# Editing a nanobody against an ABM domain-containing protein

Target, an ABM domain-containing protein: MILEIRRYTLHPGQRETFIDFFEEVNRAALREAGMLVFGPMRDLDDPDKVHWFRAFESLEQRDAVKQAFYDGPVWAQEVEPLVMPLIAHFEASVVETTKGFEGFRETPDL

Starting nanobody, numbered sequentially along the chain: EVQLVESGGGLVQAGGSLRLFCAASGFTISDGVMAWLRQAPGKRREWVALIFRDGKIRYADSVKDRFTISRDNAKNTVSLQMNSLKPEDTAIYFCARITPKEGALWGQGTQVTVSS

Modelled complex:
């Protein structure tokens, strides 16, 4: 399984606004597009940083699903102007999971 | 049939107040995130205020403590009270509804001009 780990630094004072918007809009939109999405999660050391990740079956599926979502009119024309101004910068790591990750394939009961 | 219509824009002197209204038809305003954004000449559109489905409110730092967003579910309207207006608040103000499936629905915009 391919995991894309994303680390966002928000402009000062914007982290909670980003989290609220991500939970209300982005996470559901990404899941509707067929992505397995986890987060958002607050960095405990940096009050402006948020972590989240998404999973894909393969690199080929990742490229296809991302291209369709981000090049689609909903994201590019309608959502991006609302969310991108909150983000100062981001980093991403694309990794392959091992057997040890298989325990996170299901949503935990809380 | 689904639309947003802004009103209440105009010319006002610096330090003055305006109240913008956004009337929704074809949907219930509590079903999505409602937003006010603005676009000044030659600048990118920027968000100003958000009201989430659960009623949580967020403001851009540049307007915090001067602007107030409110939602009237009975009238199906969202409003923006703008106090202590500055020339830098001059922009076209847009109302938007944002949902995960449909993205953003925009109104036509209303001009706000703040003279010094």
């Amino acid at each position: 399984m391919i995991l894309e780990i994303r680390r966002y630094t928000l402009h000062p004072g914007q982290r909670e606004t980003f989290i609220d918007f991500f939970e209300e809009v982005n996470r559901a939109a990404l899941r509707e597009a067929g992505m397995l999405v986890f987060g958002p999660m607050r960095d405990l050391d940096d009050p402006d940083k948020v972590h989240w990740f998404r999973a894909f079956e393969s690199l080929e599926q990742r490229d296809a699903v991302k291209q369709a979502f981000y090049d689609g009119p909903v994201w590019a024309q309608e959502v991006e102007p609302l969310v991108m101004p909150l983000i100062a910068h981001f980093e991403a790591s694309v990794v392959e999971t091992t057997k040890g990750f298989e325990g996170f394939r299901e949503t935990p009961d809380l | 049939e689904v639309q947003l219509v802004e009103s209440g824009g105009g010319l006002v002197q610096a330090g003055g107040s305006l109240r913008l209204f956004c009337a929704a038809s074809g949907f219930t305003i509590s079903d999505g995130v409602m937003a006010w954004l603005r676009q000044a000449p030659g600048k990118r559109r920027e968000w100003v205020a958000l009201i989430f489905r659960d009623g949580k409110i967020r403001y851009a730092d540049s307007v915090k403590d001067r602007f107030t967003i409110s939602r009237d579910n009975a009238k199906n309207t969202v409003s923006l009270q703008m106090n202590s207006l500055k020339p830098e608040d001059t922009a076209i103000y847009f109302c938007a509804r944002i949902t995960p499936k449909e993205g953003a629905l925009w109104g036509q915009g209303t001009q706000v001009t703040v003279s010094s």

All structures and binding effects described here are computed, and none has been measured.

## Alanine 104 to arginine

Changing alanine 104 to arginine in the nanobody's CDR3 loop is predicted to impair binding relative to the starting design. Ala104 rests against the target's Glu78 and hydrogen bonds to it through the backbone, whereas Arg104 lies against Gln77 instead. Elsewhere, the nanobody's Val33 gains packing, while Arg53 and Arg58 lose some. Despite the nearby acid, arginine forms no salt bridge and may be too long for the site. The starting design remains the reference, the best so far, on which each new mutant is built and against which it is judged.

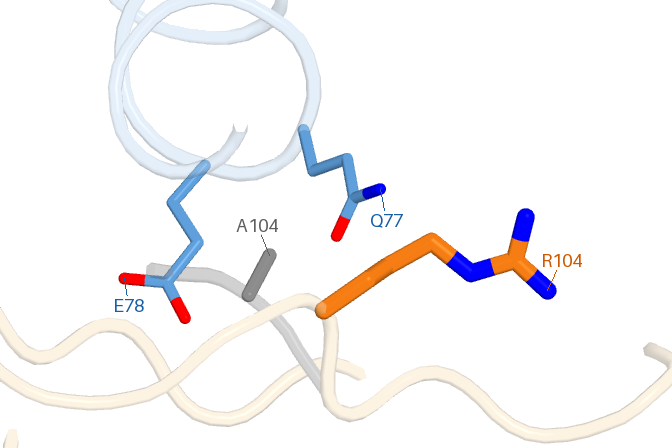
Alanine 104 to arginine, with the old side chain in gray, the new one in orange and target residues Gln77 and Glu78 in blue. Throughout, dashed lines are the polar contacts of just the one model drawn; a bond that most other predictions lack is treated as absent in the text.

## Phenylalanine 52 to histidine

The CDR2 edit of phenylalanine 52 to histidine is predicted to destabilize the complex severely. Phe52 lies across Asp20, Phe21 and Glu24 on a target helix, and a smaller, more polar ring probably covers this patch less well. The mutant cannot be placed reliably on the target, so its contacts are unknown.

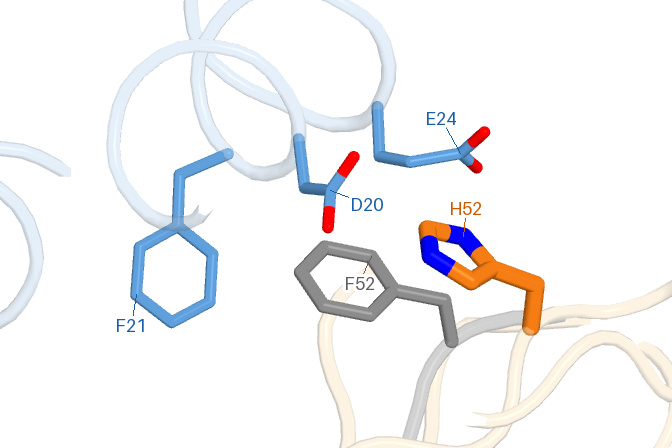
Phenylalanine 52 to histidine, beside the target's Asp20, Phe21 and Glu24.

## Arginine 53 to serine and arginine 58 to histidine

Together, the CDR2 edits of arginine 53 to serine and arginine 58 to histidine are predicted to improve binding. Arg53 packs and forms a salt bridge with the target's Glu24, which Ser53 instead hydrogen bonds through both backbone and side chain. Arg58 touches the target's Glu16 and Thr17 and pairs with the charge of Asp20. His58 fits against all of these and hydrogen bonds to Thr17 and Asp20, although the nanobody's Lys56 loses its packing on Asp20.

Short polar side chains may suit this helix because they give up less freedom than arginine when held in place. Neither edit can be credited alone, and both are carried into the new reference.

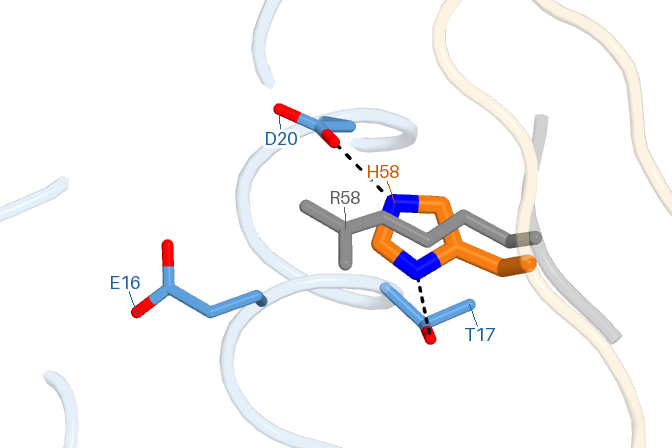
Arginine 58 to histidine, beside the target's Glu16, Thr17 and Asp20.

## Phenylalanine 52 to asparagine

Against the new reference, changing phenylalanine 52 to asparagine is predicted to diminish binding sharply. No dependable arrangement of the complex emerges. A small amide offers little of the flat, nonpolar surface that Phe52 presents to the target's Asp20, Phe21 and Glu24, which plausibly accounts for the loss.

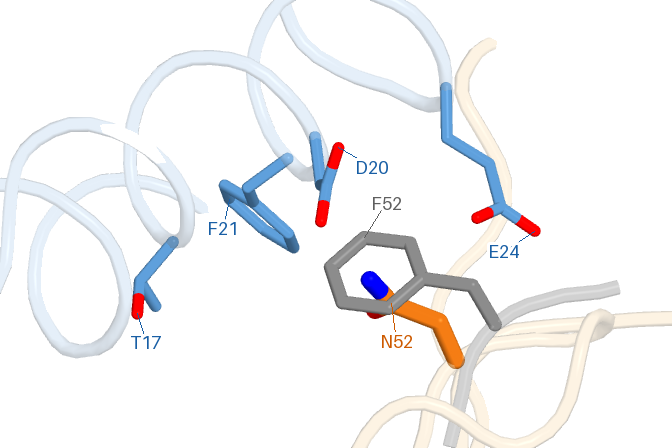
Phenylalanine 52 to asparagine, with target residues Thr17, Asp20, Phe21 and Glu24.

## Histidine 58 to tyrosine and proline 100 to arginine

A mutant combining histidine 58 to tyrosine with proline 100 to arginine is predicted to impair binding greatly. In the reference, His58 hydrogen bonds to the target's Thr17 and Asp20, while Pro100 in CDR3 nestles against its Val25, Ala28 and Ala29. Both replacements are larger and could crowd the interface, but the modelled pose is too uncertain to show whether either does.

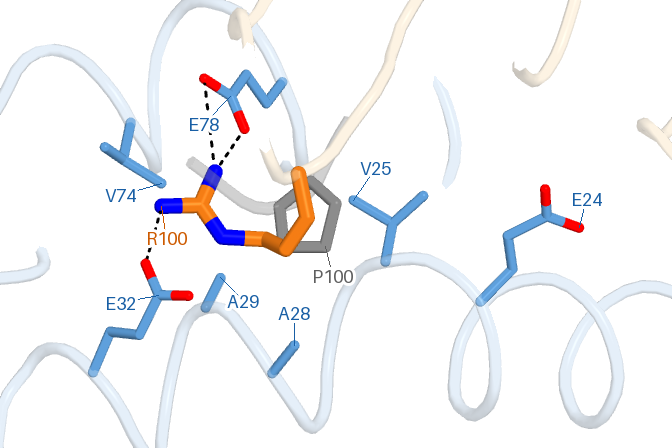
Proline 100 to arginine, with target residues including Val25, Ala28, Ala29 and Glu32.

## Histidine 58 to tyrosine

On its own, histidine 58 to tyrosine is predicted to diminish binding. Tyr58 preserves the packing against the target's Glu16, Thr17 and Asp20 and the hydrogen bond to Asp20, but bonds to the Glu16 backbone in place of Thr17. Histidine seems better sized to link Thr17 with Asp20. The loss is milder than in the preceding mutant, suggesting that Arg100 adds harm there.

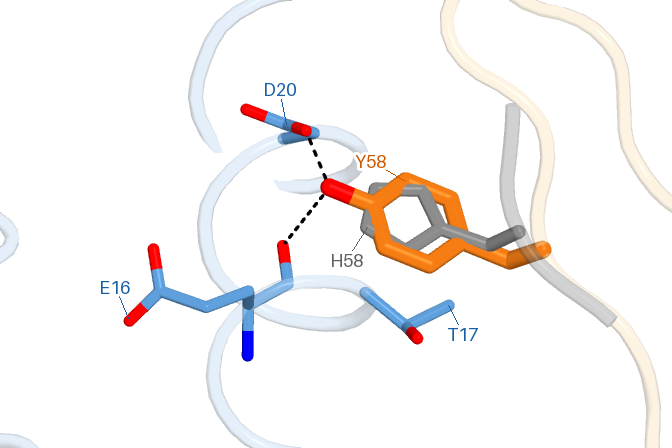
Histidine 58 to tyrosine, next to the target's Glu16, Thr17 and Asp20.

## Proline 100 to lysine

Changing proline 100 to lysine is predicted to destabilize the complex. Of the target patch formed by Val25, Ala28 and Ala29, Lys100 retains only Ala28. A flexible, charged chain is probably a poor substitute for a compact ring against these small nonpolar residues.

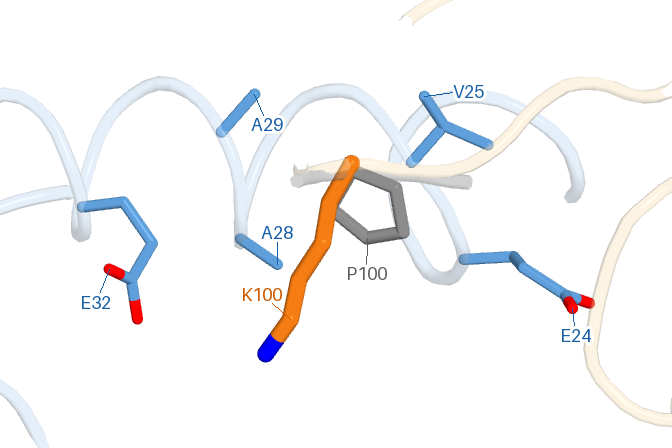
Proline 100 to lysine, with the target's Glu24, Val25, Ala28, Ala29 and Glu32.

## Proline 100 to methionine and alanine 104 to histidine

Pairing proline 100 to methionine with alanine 104 to histidine is predicted to diminish binding greatly. Met100 keeps the target's Val25 and Ala29, leaves Ala28 and reaches Val74 and Val79. Where Ala104 now only rests against the target's Glu78, His104 adds hydrogen bonds to it and touches Leu82, which loses contact with the nanobody's framework Leu37. These richer contacts do not explain the outcome, a reminder that added contacts need not mean a better fit.

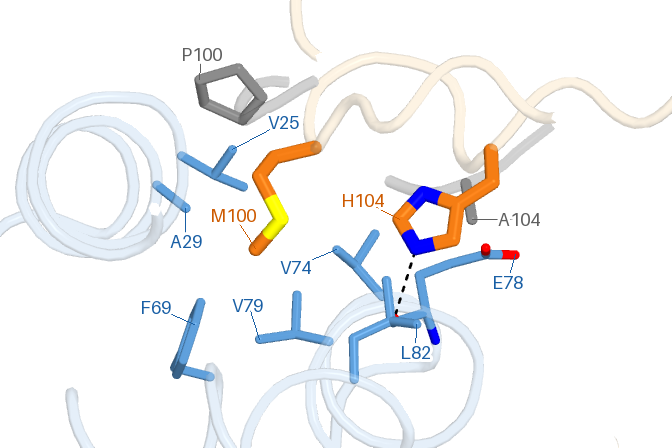
Proline 100 to methionine and alanine 104 to histidine, with target residues including Val25, Ala29, Glu78 and Leu82.

## Proline 100 to isoleucine and glycine 103 to serine

The CDR3 edits of proline 100 to isoleucine and glycine 103 to serine are together predicted to destabilize the complex severely. In the reference, Pro100 sits against the target helix and Gly103 only grazes the target's Val74, Glu78 and Val79. Isoleucine may be too bulky, or serine may restrict a backbone turn that glycine allows. With no trustworthy pose for the mutant, the cause stays open.

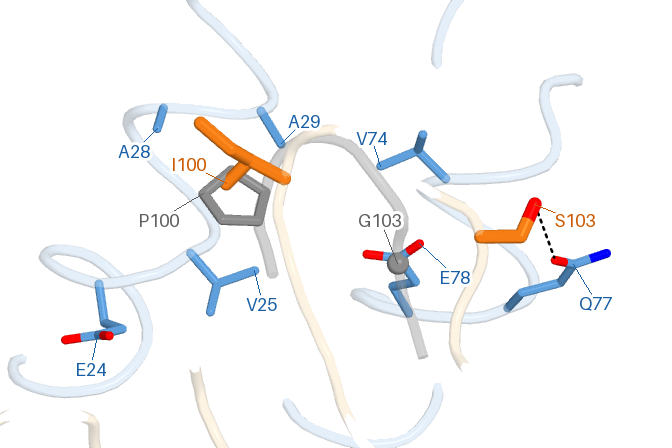
Proline 100 to isoleucine and glycine 103 to serine, with target residues including Val25, Ala28, Val74 and Glu78.

## Proline 100 to methionine

Made alone, proline 100 to methionine is predicted to impair binding severely. Here Met100 touches the target's Ala28 but loses Val25 and Ala29, and the nanobody's His58 no longer packs against the target's Asp20. Nonpolar character is apparently not enough at position 100, where compactness also seems to matter. This edit could account for the loss seen alongside His104, whose own effect remains unknown.

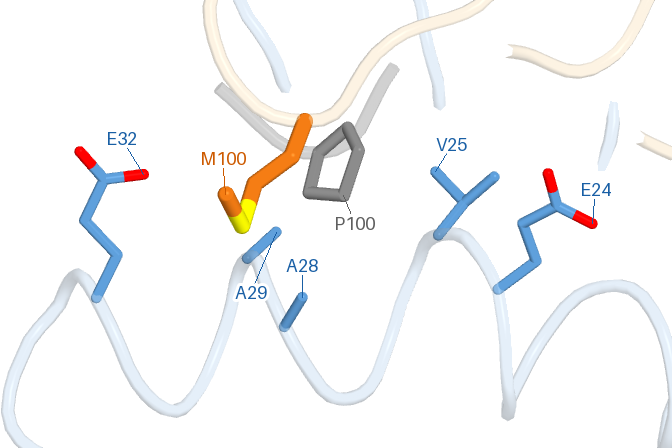
Proline 100 to methionine, near the target's Glu24, Val25, Ala28, Ala29 and Glu32.

## Phenylalanine 52 to tyrosine

The edit of phenylalanine 52 to tyrosine is predicted to diminish binding sharply. It adds only a hydroxyl to the ring facing the target's Asp20, Phe21 and Glu24, yet the mutant finds no convincing position. The hydroxyl may lack room or be costly to bury. Taken with histidine and asparagine, this suggests that the site needs a wholly nonpolar ring.

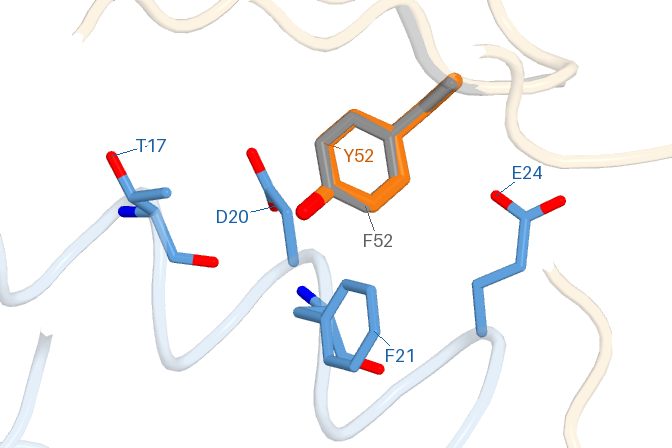
Phenylalanine 52 to tyrosine, overlaid on the reference pose with the target's Thr17, Asp20, Phe21 and Glu24.

## Isoleucine 98 to glycine and alanine 104 to leucine

Combining isoleucine 98 to glycine with alanine 104 to leucine in CDR3 is predicted to destabilize the complex greatly. Ile98 spans the target's Phe21, Val25 and Leu82, joining separate helical stretches, while Ala104 meets its Glu78. Glycine removes that hydrophobic bridge and leucine adds bulk nearby. Either could contribute, and the mutant's placement is too doubtful to interpret.

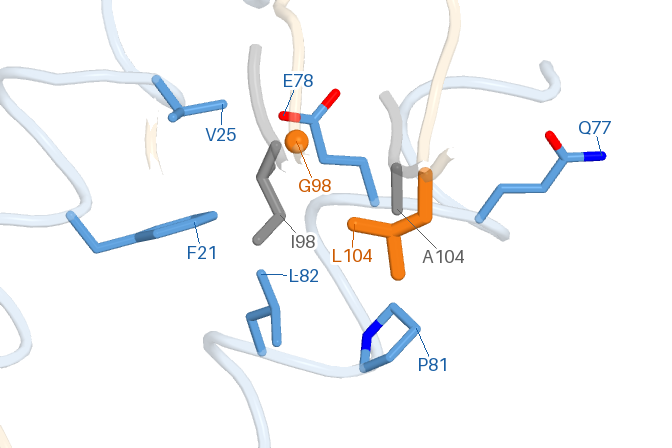
Isoleucine 98 to glycine and alanine 104 to leucine, with target residues including Phe21, Val25, Glu78 and Leu82.

## Isoleucine 98 to leucine

Changing isoleucine 98 to leucine is predicted to impair binding. Leu98 holds the target's Phe21 and Leu82 but trades Val25 for Glu78. The nanobody's Pro100 also loses Val25, while its Thr99 gains a backbone hydrogen bond to Glu78. Moving the side chain's branch point appears to uncover Val25 without enough nonpolar contact in return.

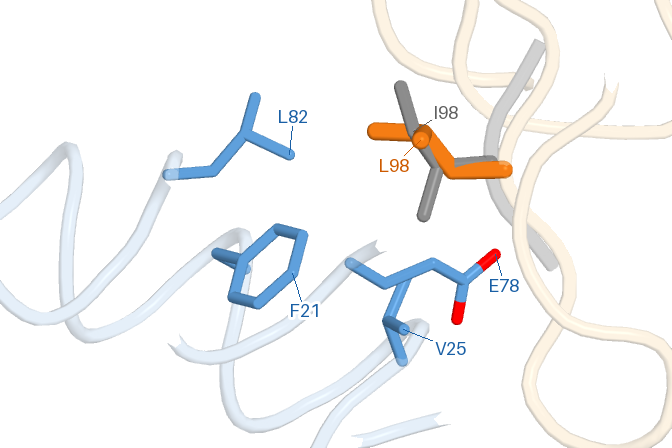
Isoleucine 98 to leucine, among the target's Phe21, Val25, Glu78 and Leu82.

## Isoleucine 98 to phenylalanine

The edit of isoleucine 98 to phenylalanine is predicted to leave binding about unchanged. Like leucine, Phe98 keeps the target's Phe21 and Leu82 and exchanges Val25 for Glu78. The nanobody's Pro100 slips from Val25 and Ala29, and its Leu37 from Leu82. However, its Val33 now meets Phe21 and its Leu50 meets Leu82, and this new hydrophobic packing may offset the losses. The reference keeps Ile98.

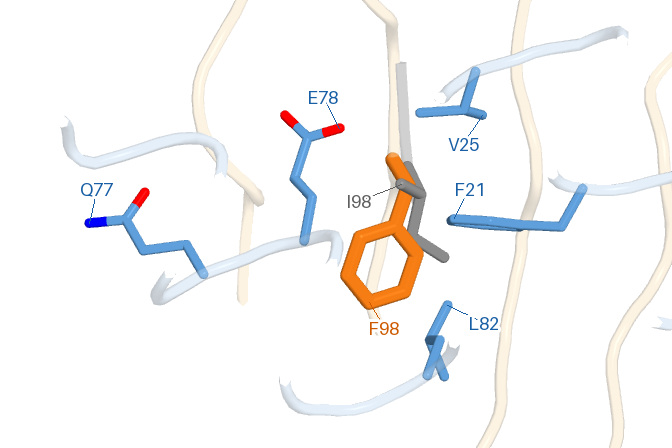
Isoleucine 98 to phenylalanine, among the target's Phe21, Val25, Gln77, Glu78 and Leu82.

## Histidine 58 to threonine

Changing histidine 58 to threonine is predicted to destabilize the complex. Thr58 still touches and hydrogen bonds to the target's Thr17 but loses Glu16 and Asp20, and the nanobody's framework Trp47 parts from Thr17. Threonine seems too short to bond to both Thr17 and Asp20, a link that tyrosine also fails to make.

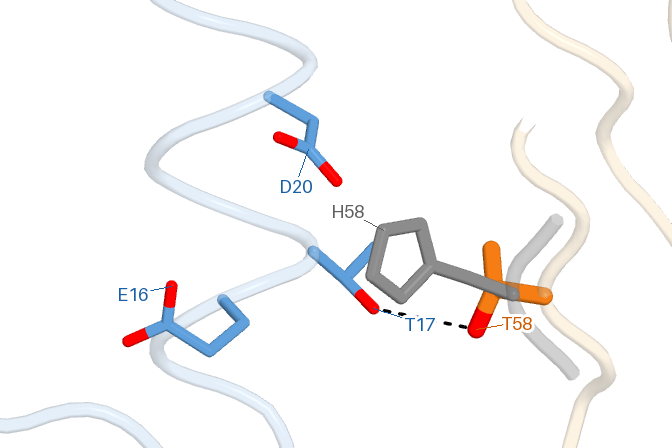
Histidine 58 to threonine, beside the target's Glu16, Thr17 and Asp20.

## Leucine 105 to tyrosine

The CDR3 edit of leucine 105 to tyrosine is predicted to have little effect on binding. Neither side chain makes lasting contact with the target, which probably explains the indifference. The edit is not carried forward.

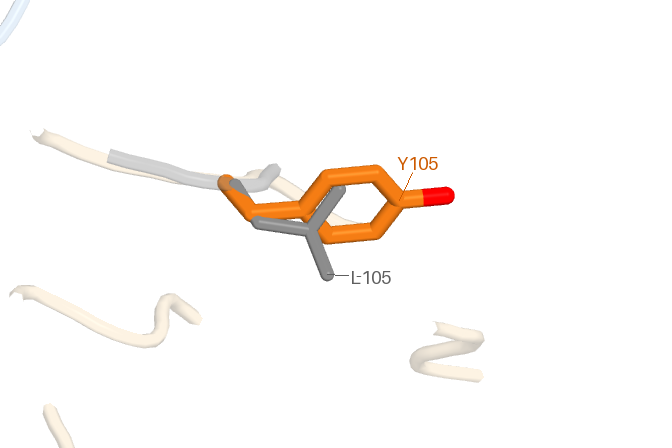
Leucine 105 to tyrosine, with no target residue near enough to be drawn.

## Threonine 99 to tyrosine and glutamate 102 to leucine

A mutant carrying threonine 99 to tyrosine and glutamate 102 to leucine is predicted to diminish binding. Thr99 only brushes the target's Val25, and Tyr99 has no persistent contact, while position 102 skims the target's Val74 before and after. The nanobody's Pro100, however, loses the target's Ala29, so one or both edits may act indirectly by reshaping CDR3.

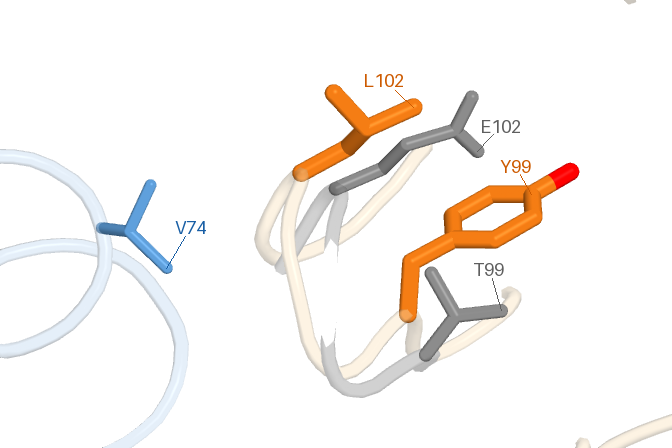
Threonine 99 to tyrosine and glutamate 102 to leucine, with the target's Val74.

## Proline 100 to alanine and glutamate 102 to aspartate

Together, proline 100 to alanine and glutamate 102 to aspartate are predicted to leave binding much as it is. Ala100 reproduces proline's packing against the target's Val25, Ala28 and Ala29, and the faint contact at position 102 shifts from the target's Val74 to Glu78. Small size may therefore matter more than proline's rigidity, although alanine is not tested alone. Neither edit is retained.

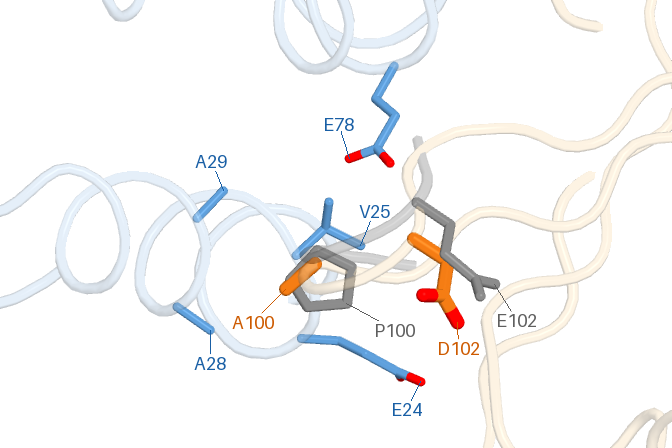
Proline 100 to alanine and glutamate 102 to aspartate, with target residues including Val25, Ala28, Ala29 and Glu78.

## Alanine 104 to valine

Changing alanine 104 to valine is predicted to boost binding. Val104 keeps alanine's contact with the target's Glu78 and adds Val79, although the nanobody's Leu37 loses the target's Leu82. A short, branched, nonpolar side chain plausibly fills space that alanine leaves empty, without straying from Glu78 as arginine does. This mutant becomes the reference.

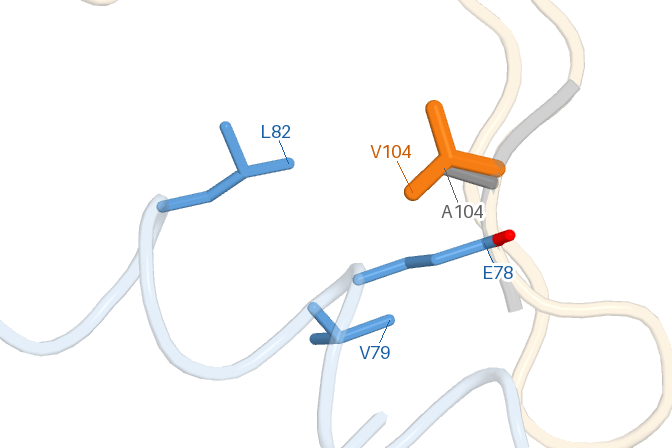
Alanine 104 to valine, beside the target's Glu78, Val79 and Leu82.

## Arginine 53 to serine, arginine 58 to histidine and alanine 104 to valine

The best design overall carries these three edits and is predicted to improve binding greatly over the starting nanobody. Its interface is modelled with moderate confidence.

Final nanobody: EVQLVESGGGLVQAGGSLRLFCAASGFTISDGVMAWLRQAPGKRREWVALIFSDGKIHYADSVKDRFTISRDNAKNTVSLQMNSLKPEDTAIYFCARITPKEGVLWGQGTQVTVSS

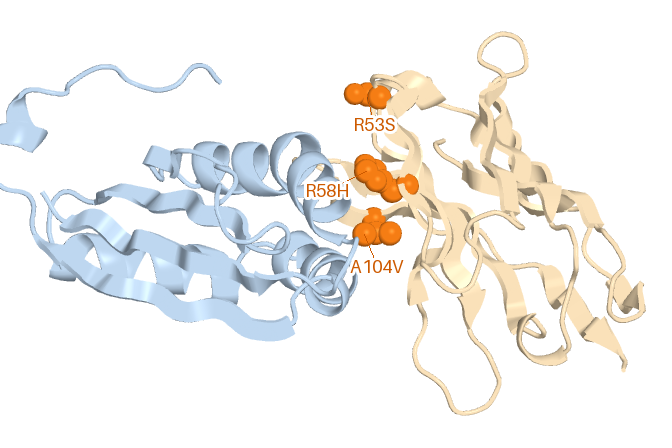
The whole final complex, with the target in pale blue, the nanobody in pale orange and the side chains that differ from the start as orange spheres.

The predictions favor a binder with a closely fitted nonpolar center. Phe52 covers the target's Asp20, Phe21 and Glu24, and Ile98 bridges its Phe21, Val25 and Leu82, with phenylalanine a comparable alternative at 98 and leucine a poorer one. Position 100 needs a compact residue, proline or perhaps alanine, against the target's Val25, Ala28 and Ala29, while valine suits position 104 against its Glu78 and Val79.

Along the acidic part of the target helix, the predictions favor Ser53 and His58 as a pair, with serine hydrogen bonding to the target's Glu24 and histidine to its Thr17 and Asp20. Unedited nanobody residues complete the modelled interface: Val33 lies against the target's Glu24, Trp47 against its Thr17 and Leu86, and Lys56 and Lys101 form salt bridges with its Asp20 and Glu32, respectively.

The same predictions argue against polar groups at nanobody position 52, long side chains at 100, tyrosine or threonine at 58, and arginine at 104. Although the site is rich in acidic residues, they favor close fit and well-placed hydrogen bonds over added positive charge.